# Editing a nanobody against a cyanobacterial YcfA family protein

The surface this nanobody covers is mostly loop, with a short stretch of helix near the target's C-terminus. It mixes hydrophobic side chains with charged groups and accessible backbone. The target is a YcfA family protein from Cyanobacteriota.

Target sequence: MPKKVRELKQMLHKAGFILLPKRGKGSHSYWLHALLSKPVVLSGKDSNDAKPYQEKDVIAAIEELEQLQQGDE

Starting nanobody: QVQLVESGGGLVQAGGSLRLSCAASGRTISILNGAWFRQAPGKEREFVAAVNDDGDLYYADSVKGRFTISRDNAKNTVFLQMNSLKPEDTAVYYCAAKVRKRTGSGIIYRGYWGQGTQVTVSS

Backbone model:
């Protein structure tokens, strides 16, 4: 079963992403982490099934973040 | 050891300007992106501005038009120019960045936060 859009938002929130303030297209949310340069963009209502590319984008962003936060060098 | 060091904070009157700097210290490193966050007493940390590796810019609505983020790759430094300052801009400002490091075993990427710099805007 595909994840819901709200589940992807919860994953981003737990990983420390913040919802950016924005105007215009009301259906899109932009999620930025301080250590990542590009926001993750999610569209659709919380109850909608997420599209495969949205889930892939969220997972990839979290994986990059985990690599960036690997301790002392 | 890589460290991000903020500077340029201080006390300024409303309507004034400050320029914050965030410099990466360390050998064989380069900053790929930069972001500024701020936290006022009793409030949650909030996003201010960001610049990515492609040069795309993002601003919080509360600072858009007054603040400008920029990056000087030659100096490994990210700047925040703050104009038309208001008392509600009073906060500790933190920078964060993704850094590319050359190590003995190759190239790695790491994220860092600075320790913060105080900005106080008096009326």
């Amino acid at each position: 079963m595909p994840k819901k859009v709200r589940e992807l938002k919860q994953m981003l929130h737990k990983a420390g992403f913040i919802l950016l303030p924005k105007r215009g297209k009301g259906s899109h949310s932009y999620w930025l982490h301080a250590l990542l340069s590009k926001p993750v963009v999610l569209s659709g209502k919380d109850s909608n099934d997420a599209k495969p590319y949205q889930e892939k984008d969220v997972i990839a962003a979290i994986e990059e973040l985990e690599q960036l936060q690997q301790g002392d060098e | 050891q890589v460290q991000l060091v903020e500077s340029g904070g201080g006390l300024v009157q409303a309507g004034g300007s400050l320029r914050l700097s965030c410099a990466a210290s360390g050998r064989t490193i380069s900053i790929l992106n930069g972001a500024w966050f701020r936290q006022a007493p009793g409030k949650e940390r909030e996003f201010v501005a960001a610049v990515n590796d492609d040069g795309d810019l993002y601003y919080a609505d509360s600072v858009k038009g007054r603040f400008t983020i920029s990056r000087d790759n030659a100096k490994n430094t990210v700047f925040l120019q703050m104009n038309s300052l208001k008392p509600e801009d009073t906060a500790v400002y933190y920078c964060a960045a993704k850094v590319r490091k050359r190590t003995g075993s190759g190239i790695i990427y790491r994220g860092y936060w600075g320790q913060g710099t105080q900005v106080t805007v008096s009326s």

Nothing here is measured: the structures are predicted, and each outcome comes from comparing computed interfaces. Numbering runs sequentially along each chain, not by an antibody scheme.

At the start, the binder's framework residues F37, F47 and W113 cover target I18, L20, L32 and A34. CDR2 lies against target S37 and P39, and CDR3 reaches target E64, L68 and Q70. Each mutant is built on and compared with the parent sequence, meaning the best design so far. Residues belong to the binder unless marked as the target's.

## D53->F and Y58->L

In CDR2, D53 hydrogen-bonds to target S37, and Y58 rests on target P39. The takeaway for this pair is that predicted binding deteriorates. The mutant cannot be placed reliably on the target. Losing either the polar contact or the ring against proline could explain the decline.

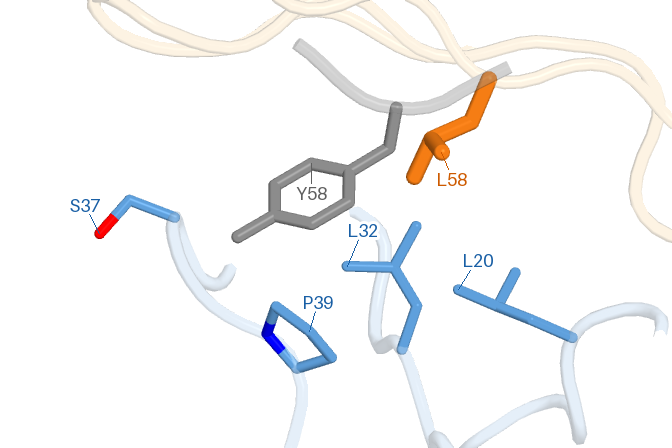
Y58->L is shown with the old side chain in gray, the new one in orange, and target L20, L32, S37 and P39 in blue. Only one of the repeated predictions is pictured each time, with dashes for its possible hydrogen bonds; the text goes by what most predictions agree on, which may be fewer bonds.

## Y58->F and G111->L

Y58, on target P39, gives up only its hydroxyl, while G111 in CDR3, bonded backbone to backbone with target L68, gains a side chain. This mutant is predicted to be a weaker binder than the parent sequence. Its pose is uncertain, but I suspect leucine crowds the close approach of the two backbones. The hydroxyl may matter too.

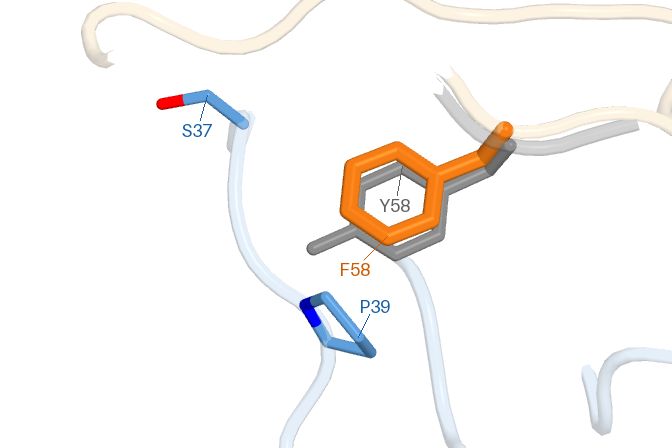
Y58->F is laid onto the parent's pose beside target S37 and P39.

## N33->D and G111->F

N33 in CDR1 grazes target L35, L36 and S37, and G111 makes its backbone bond to target L68. With these edits, the binder is expected to hold the target far less firmly. No dependable pose emerges. A phenyl ring may not fit where glycine sits, and the new charge at 33 could add a penalty.

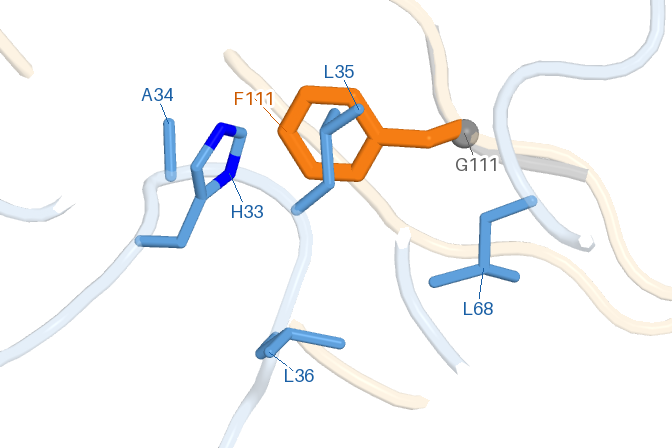
G111->F is overlaid on the parent's pose among target H33, A34, L35, L36 and L68.

## N33->S and K98->I

N33 only brushes the target loop around L36, whereas K98 in CDR3 forms a salt bridge with target E64 and lies against target L68. The mutant's computed affinity declines relative to the parent sequence. Its contacts cannot be read with confidence, but isoleucine has no charge to offer the glutamate, which is a plausible cost.

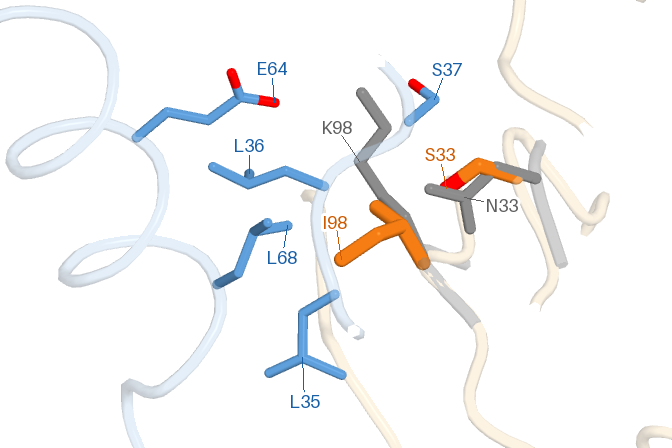
K98->I and N33->S are superposed on the parent's pose near target L35, L36, S37, E64 and L68.

## D54->E and Y112->F

D54 in CDR2 just reaches target K38, and Y112 in CDR3 skims target L35. The upshot is that predicted binding holds about steady, and the parent sequence stays. F112 still skims the leucine, E54 has no lasting contact, and D53 loses its hydrogen bond to target S37. Conservative edits at these marginal contacts seem tolerable in this background.

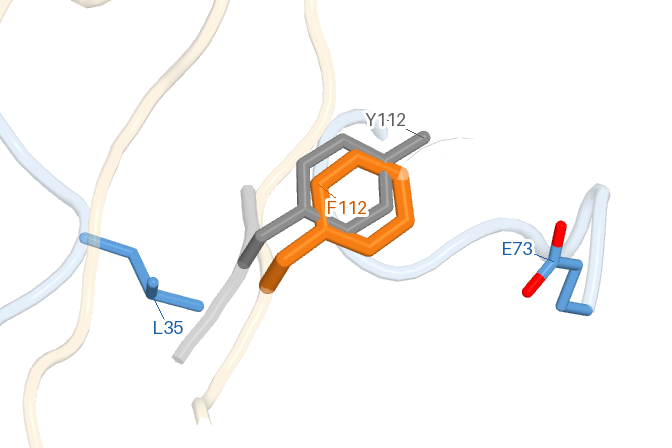
Y112->F appears beside target L35 and E73.

## I108->Y and G111->F

In CDR3, I108 lightly touches target E73, and G111 pairs with the backbone of target L68. This mutant is modelled as a far weaker binder than the parent sequence, and it has no trustworthy pose. G111->F has now accompanied a large drop alongside different partners, which points toward crowding at 111 without isolating it.

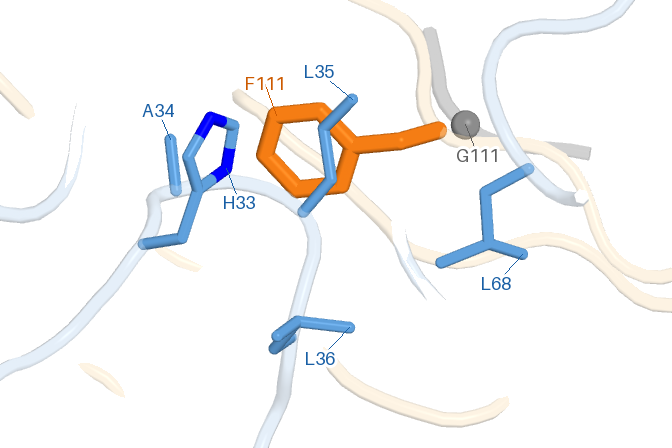
G111->F is placed on the parent's pose with target H33, A34, L35, L36 and L68.

## D53->T and K101->R

D53 hydrogen-bonds to target S37, while K101 in CDR3 has no persistent partner on the target. With these edits, the binder is predicted to hold the target far more firmly, and the mutant becomes the parent sequence.

T53 now bonds to target S37 backbone to backbone, and R101 lies against target D72 in a salt bridge. Elsewhere, N33 gains a hydrogen bond to the backbone of target A34, Y112 settles against target D72, and N52 loses its packing on target S37. Arginine's broad guanidinium may catch the acidic tail more readily than lysine does, and β-branched threonine may favor an extended backbone suited to pairing. Either edit, or both, could be responsible.

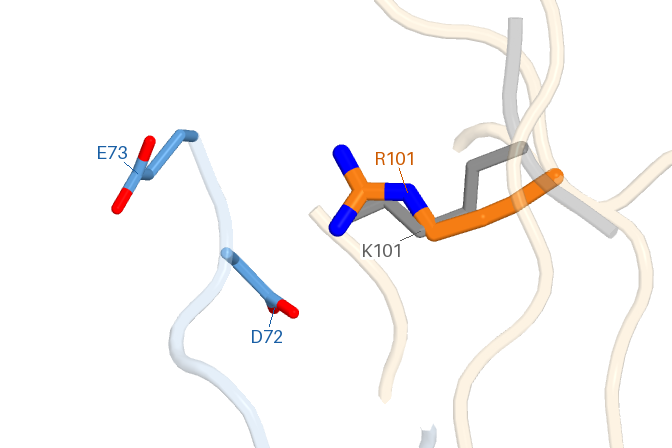
K101->R is shown with target D72 and E73.

## L32->F and T103->K

The binder's own L32, in CDR1, grazes target S37, and T103 in CDR3 makes no steady contact. Computed affinity improves over the parent sequence, so both edits are carried forward.

K103 donates a hydrogen bond to the backbone of target D72. F32 still only grazes target S37, but A50 now meets target L32, and T53 nestles against target S37 and K38. A long, positive side chain probably suits the acidic tail, while the phenylalanine may help indirectly by adjusting how CDR2 sits.

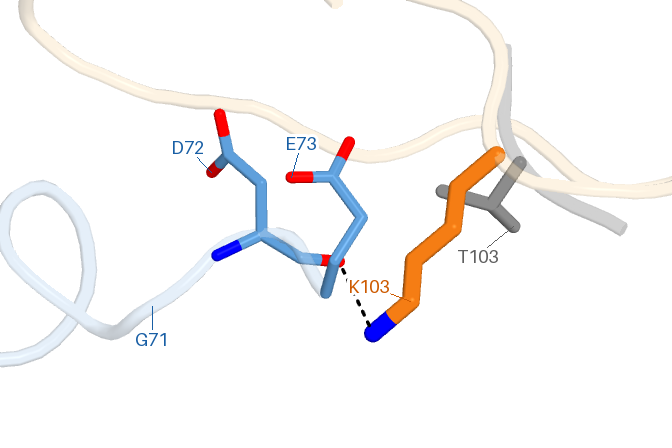
T103->K is shown with target G71, D72 and E73.

## A97->M and K98->Y

At the base of CDR3, A97 scarcely touches target A34 and L35, and K98 engages target E64 and L68. The takeaway here is that predicted binding deteriorates sharply. There is no reliable pose to inspect. Tyrosine cannot keep the salt bridge, and methionine may overfill the space around the alanine.

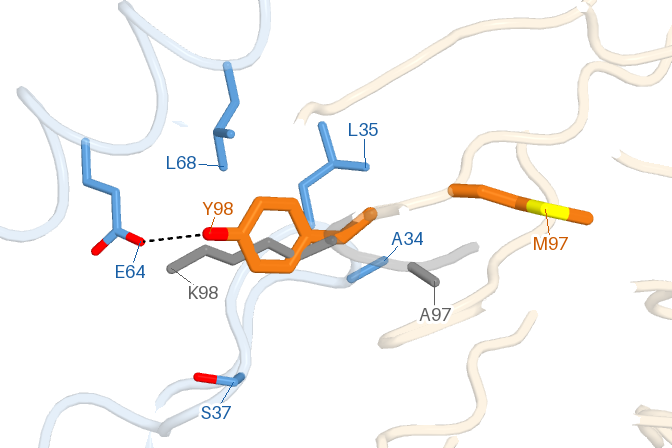
K98->Y and A97->M appear among target A34, L35, S37, E64 and L68.

## D54->I and Y59->S

In the current parent sequence, D54 forms a salt bridge with target K38, and Y59, also in CDR2, brushes target P21. The mutant is predicted to be a weaker binder. I54 finds no stable partner, S59 still brushes the proline, and the packing by A50 and T53 disappears. The salt bridge may help keep this part of CDR2 seated.

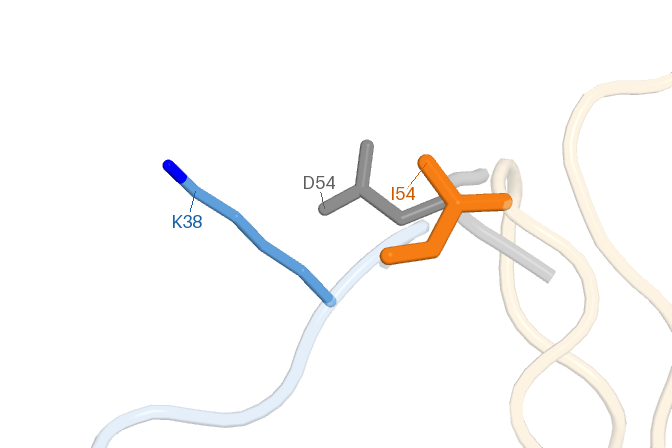
D54->I is shown with target K38.

## Y58->S and G111->D

Y58 now rests on target L20 as well as P39, and G111 keeps its backbone bond to target L68. With these edits, the binder is expected to grip the target far less firmly. Its placement is uncertain. Serine removes the aromatic surface, and aspartate would bring bulk and charge near the target's leucines, so both are suspects.

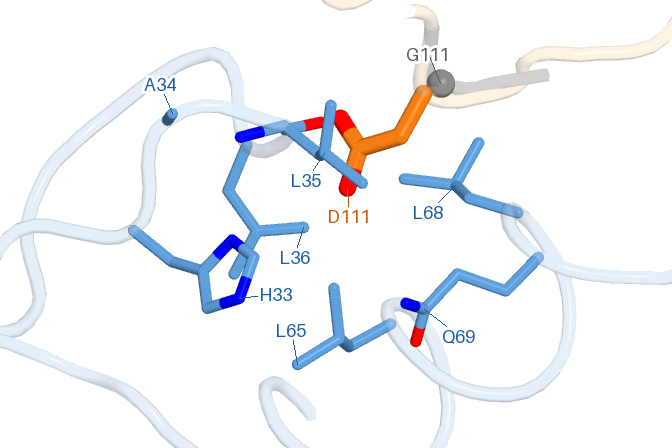
G111->D is laid onto the parent's pose near target residues including L35, L36, L65 and L68.

## D54->E and K103->I

D54 pairs with target K38, and K103 bonds to the backbone of target D72. Computed affinity falls below that of the parent sequence. I103 lies against target D72, but its side chain cannot donate a hydrogen bond. E54 loses the salt bridge despite keeping the charge, and T53 loses its packing on target S37 and K38. D54->E may have been tolerated earlier because there was no bridge to lose, though K103->I could also explain the difference.

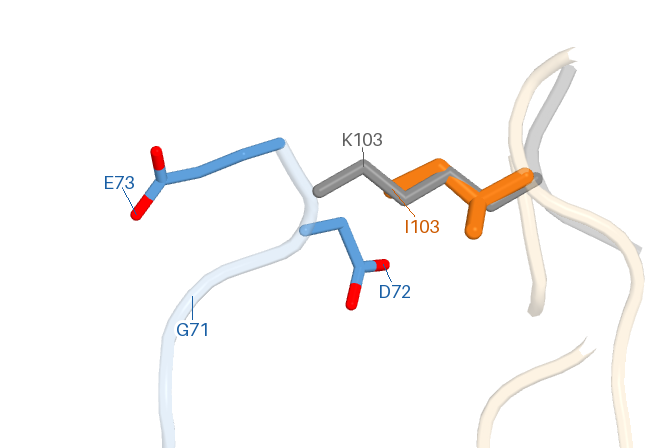
K103->I appears beside target G71, D72 and E73.

## D54->M and Y58->H

These edits replace the aspartate paired with target K38 and the tyrosine covering target L20 and P39. The upshot is that predicted binding worsens. M54 has no settled contact, H58 keeps only target L20, and A50 comes away from target L32. The missing charge and the smaller, more polar ring may both loosen CDR2.

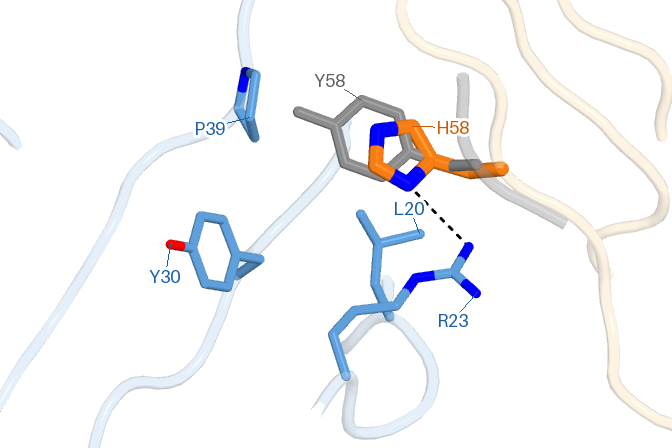
Y58->H is shown among target L20, R23, Y30 and P39.

## T53->D and K98->R

T53, which pairs with the backbone of target S37 and lies against target S37 and K38, reverts to aspartate. K98, on target E64 and L68, keeps its charge. The mutant is modelled as a far weaker binder than the parent sequence.

D53 now hardly reaches target S37. R98 preserves the lysine's contacts and adds a hydrogen bond to that serine, which N52 also engages. Y58 gains target L32, but A50 loses it, and A96 loses target A34. With gains as well as losses, the contacts do not fully explain so large a drop. I suspect the lost backbone pairing, but cannot clear the arginine.

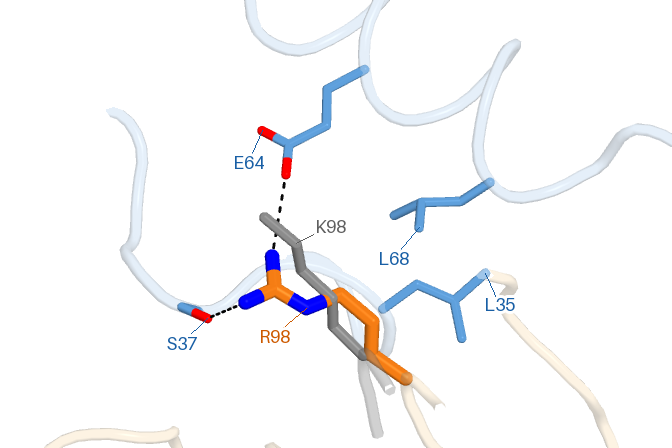
K98->R is shown with target L35, S37, E64 and L68.

## Y109->D and Y112->R

In CDR3, Y109 skims target Q67 and L68, while Y112 rests on target D72 and hydrogen-bonds to it. With these edits, the binder is predicted to hold the target about as firmly, and the parent sequence is kept. D109 grazes target L68, and R112 forms a salt bridge with target D72. One way of engaging the aspartate seems to substitute for another.

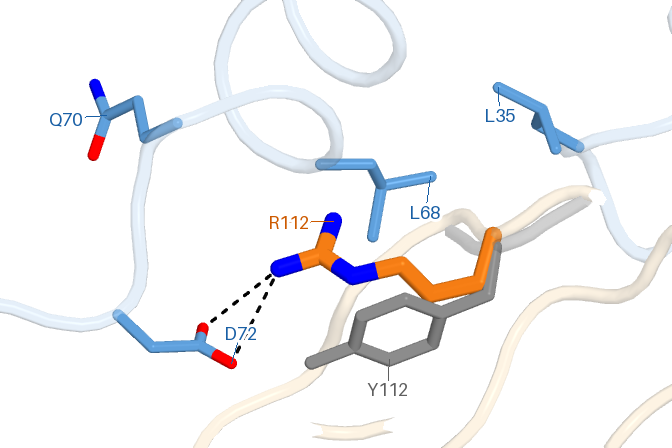
Y112->R appears with target L35, L68, Q70 and D72.

## A97->L and Y112->F

A97 lightly touches target A34 and L35, and Y112 is hydrogen-bonded to target D72. Computed affinity drops steeply relative to the parent sequence, and no convincing pose remains. Y112->F was tolerated before that hydrogen bond existed, so the hydroxyl may matter now. Alternatively, leucine may be too bulky at 97, as suspected for methionine.

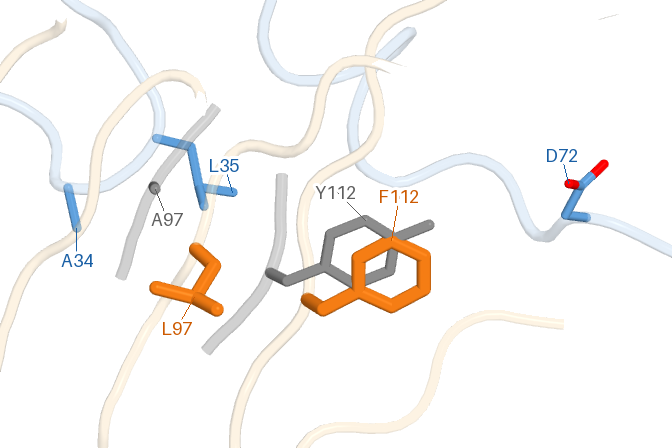
Y112->F and A97->L are shown with target A34, L35 and D72.

## The design with L32->F, D53->T, K101->R and T103->K

The best design carries these four edits. It is predicted to bind far better than the start, and its modelled interface is moderately confident.

Final nanobody: QVQLVESGGGLVQAGGSLRLSCAASGRTISIFNGAWFRQAPGKEREFVAAVNTDGDLYYADSVKGRFTISRDNAKNTVFLQMNSLKPEDTAVYYCAAKVRRRKGSGIIYRGYWGQGTQVTVSS

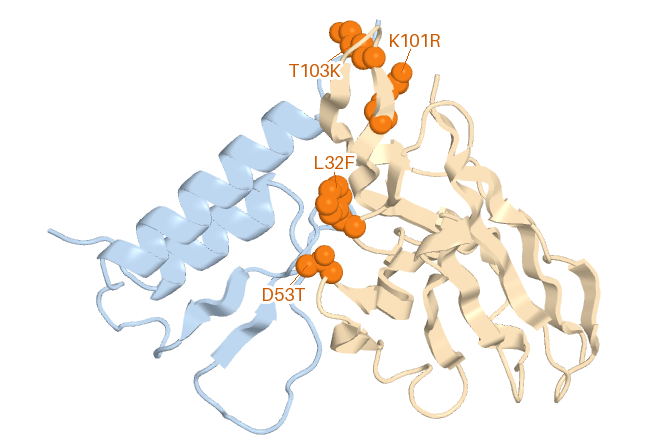
The whole final complex is shown with the target in pale blue, the binder in pale orange, and side chains that differ from the start as orange spheres.

## What this target wants from a binder

The predictions favor a hydrophobic patch flanked by well-placed polar contacts. The aromatic framework residues F37, F47 and W113, never edited here, cover target I18, L20, L32, A34 and L35. CDR2 does best with tyrosine at 58 over target L20 and P39, threonine at 53 along target S37, and aspartate at 54 facing target K38.

In CDR3, the favored residues are lysine at 98 for target E64, and positive charges or hydrogen-bond donors around target D72: R101, K103, R110, and tyrosine or arginine at 112.

The predictions argue against removing those polar partners, shrinking the ring at 58, or enlarging A97 or G111. Since the edits all came in pairs, each preference is an inference. The most often repeated warning is to keep glycine at 111, where the binder's backbone meets that of target L68.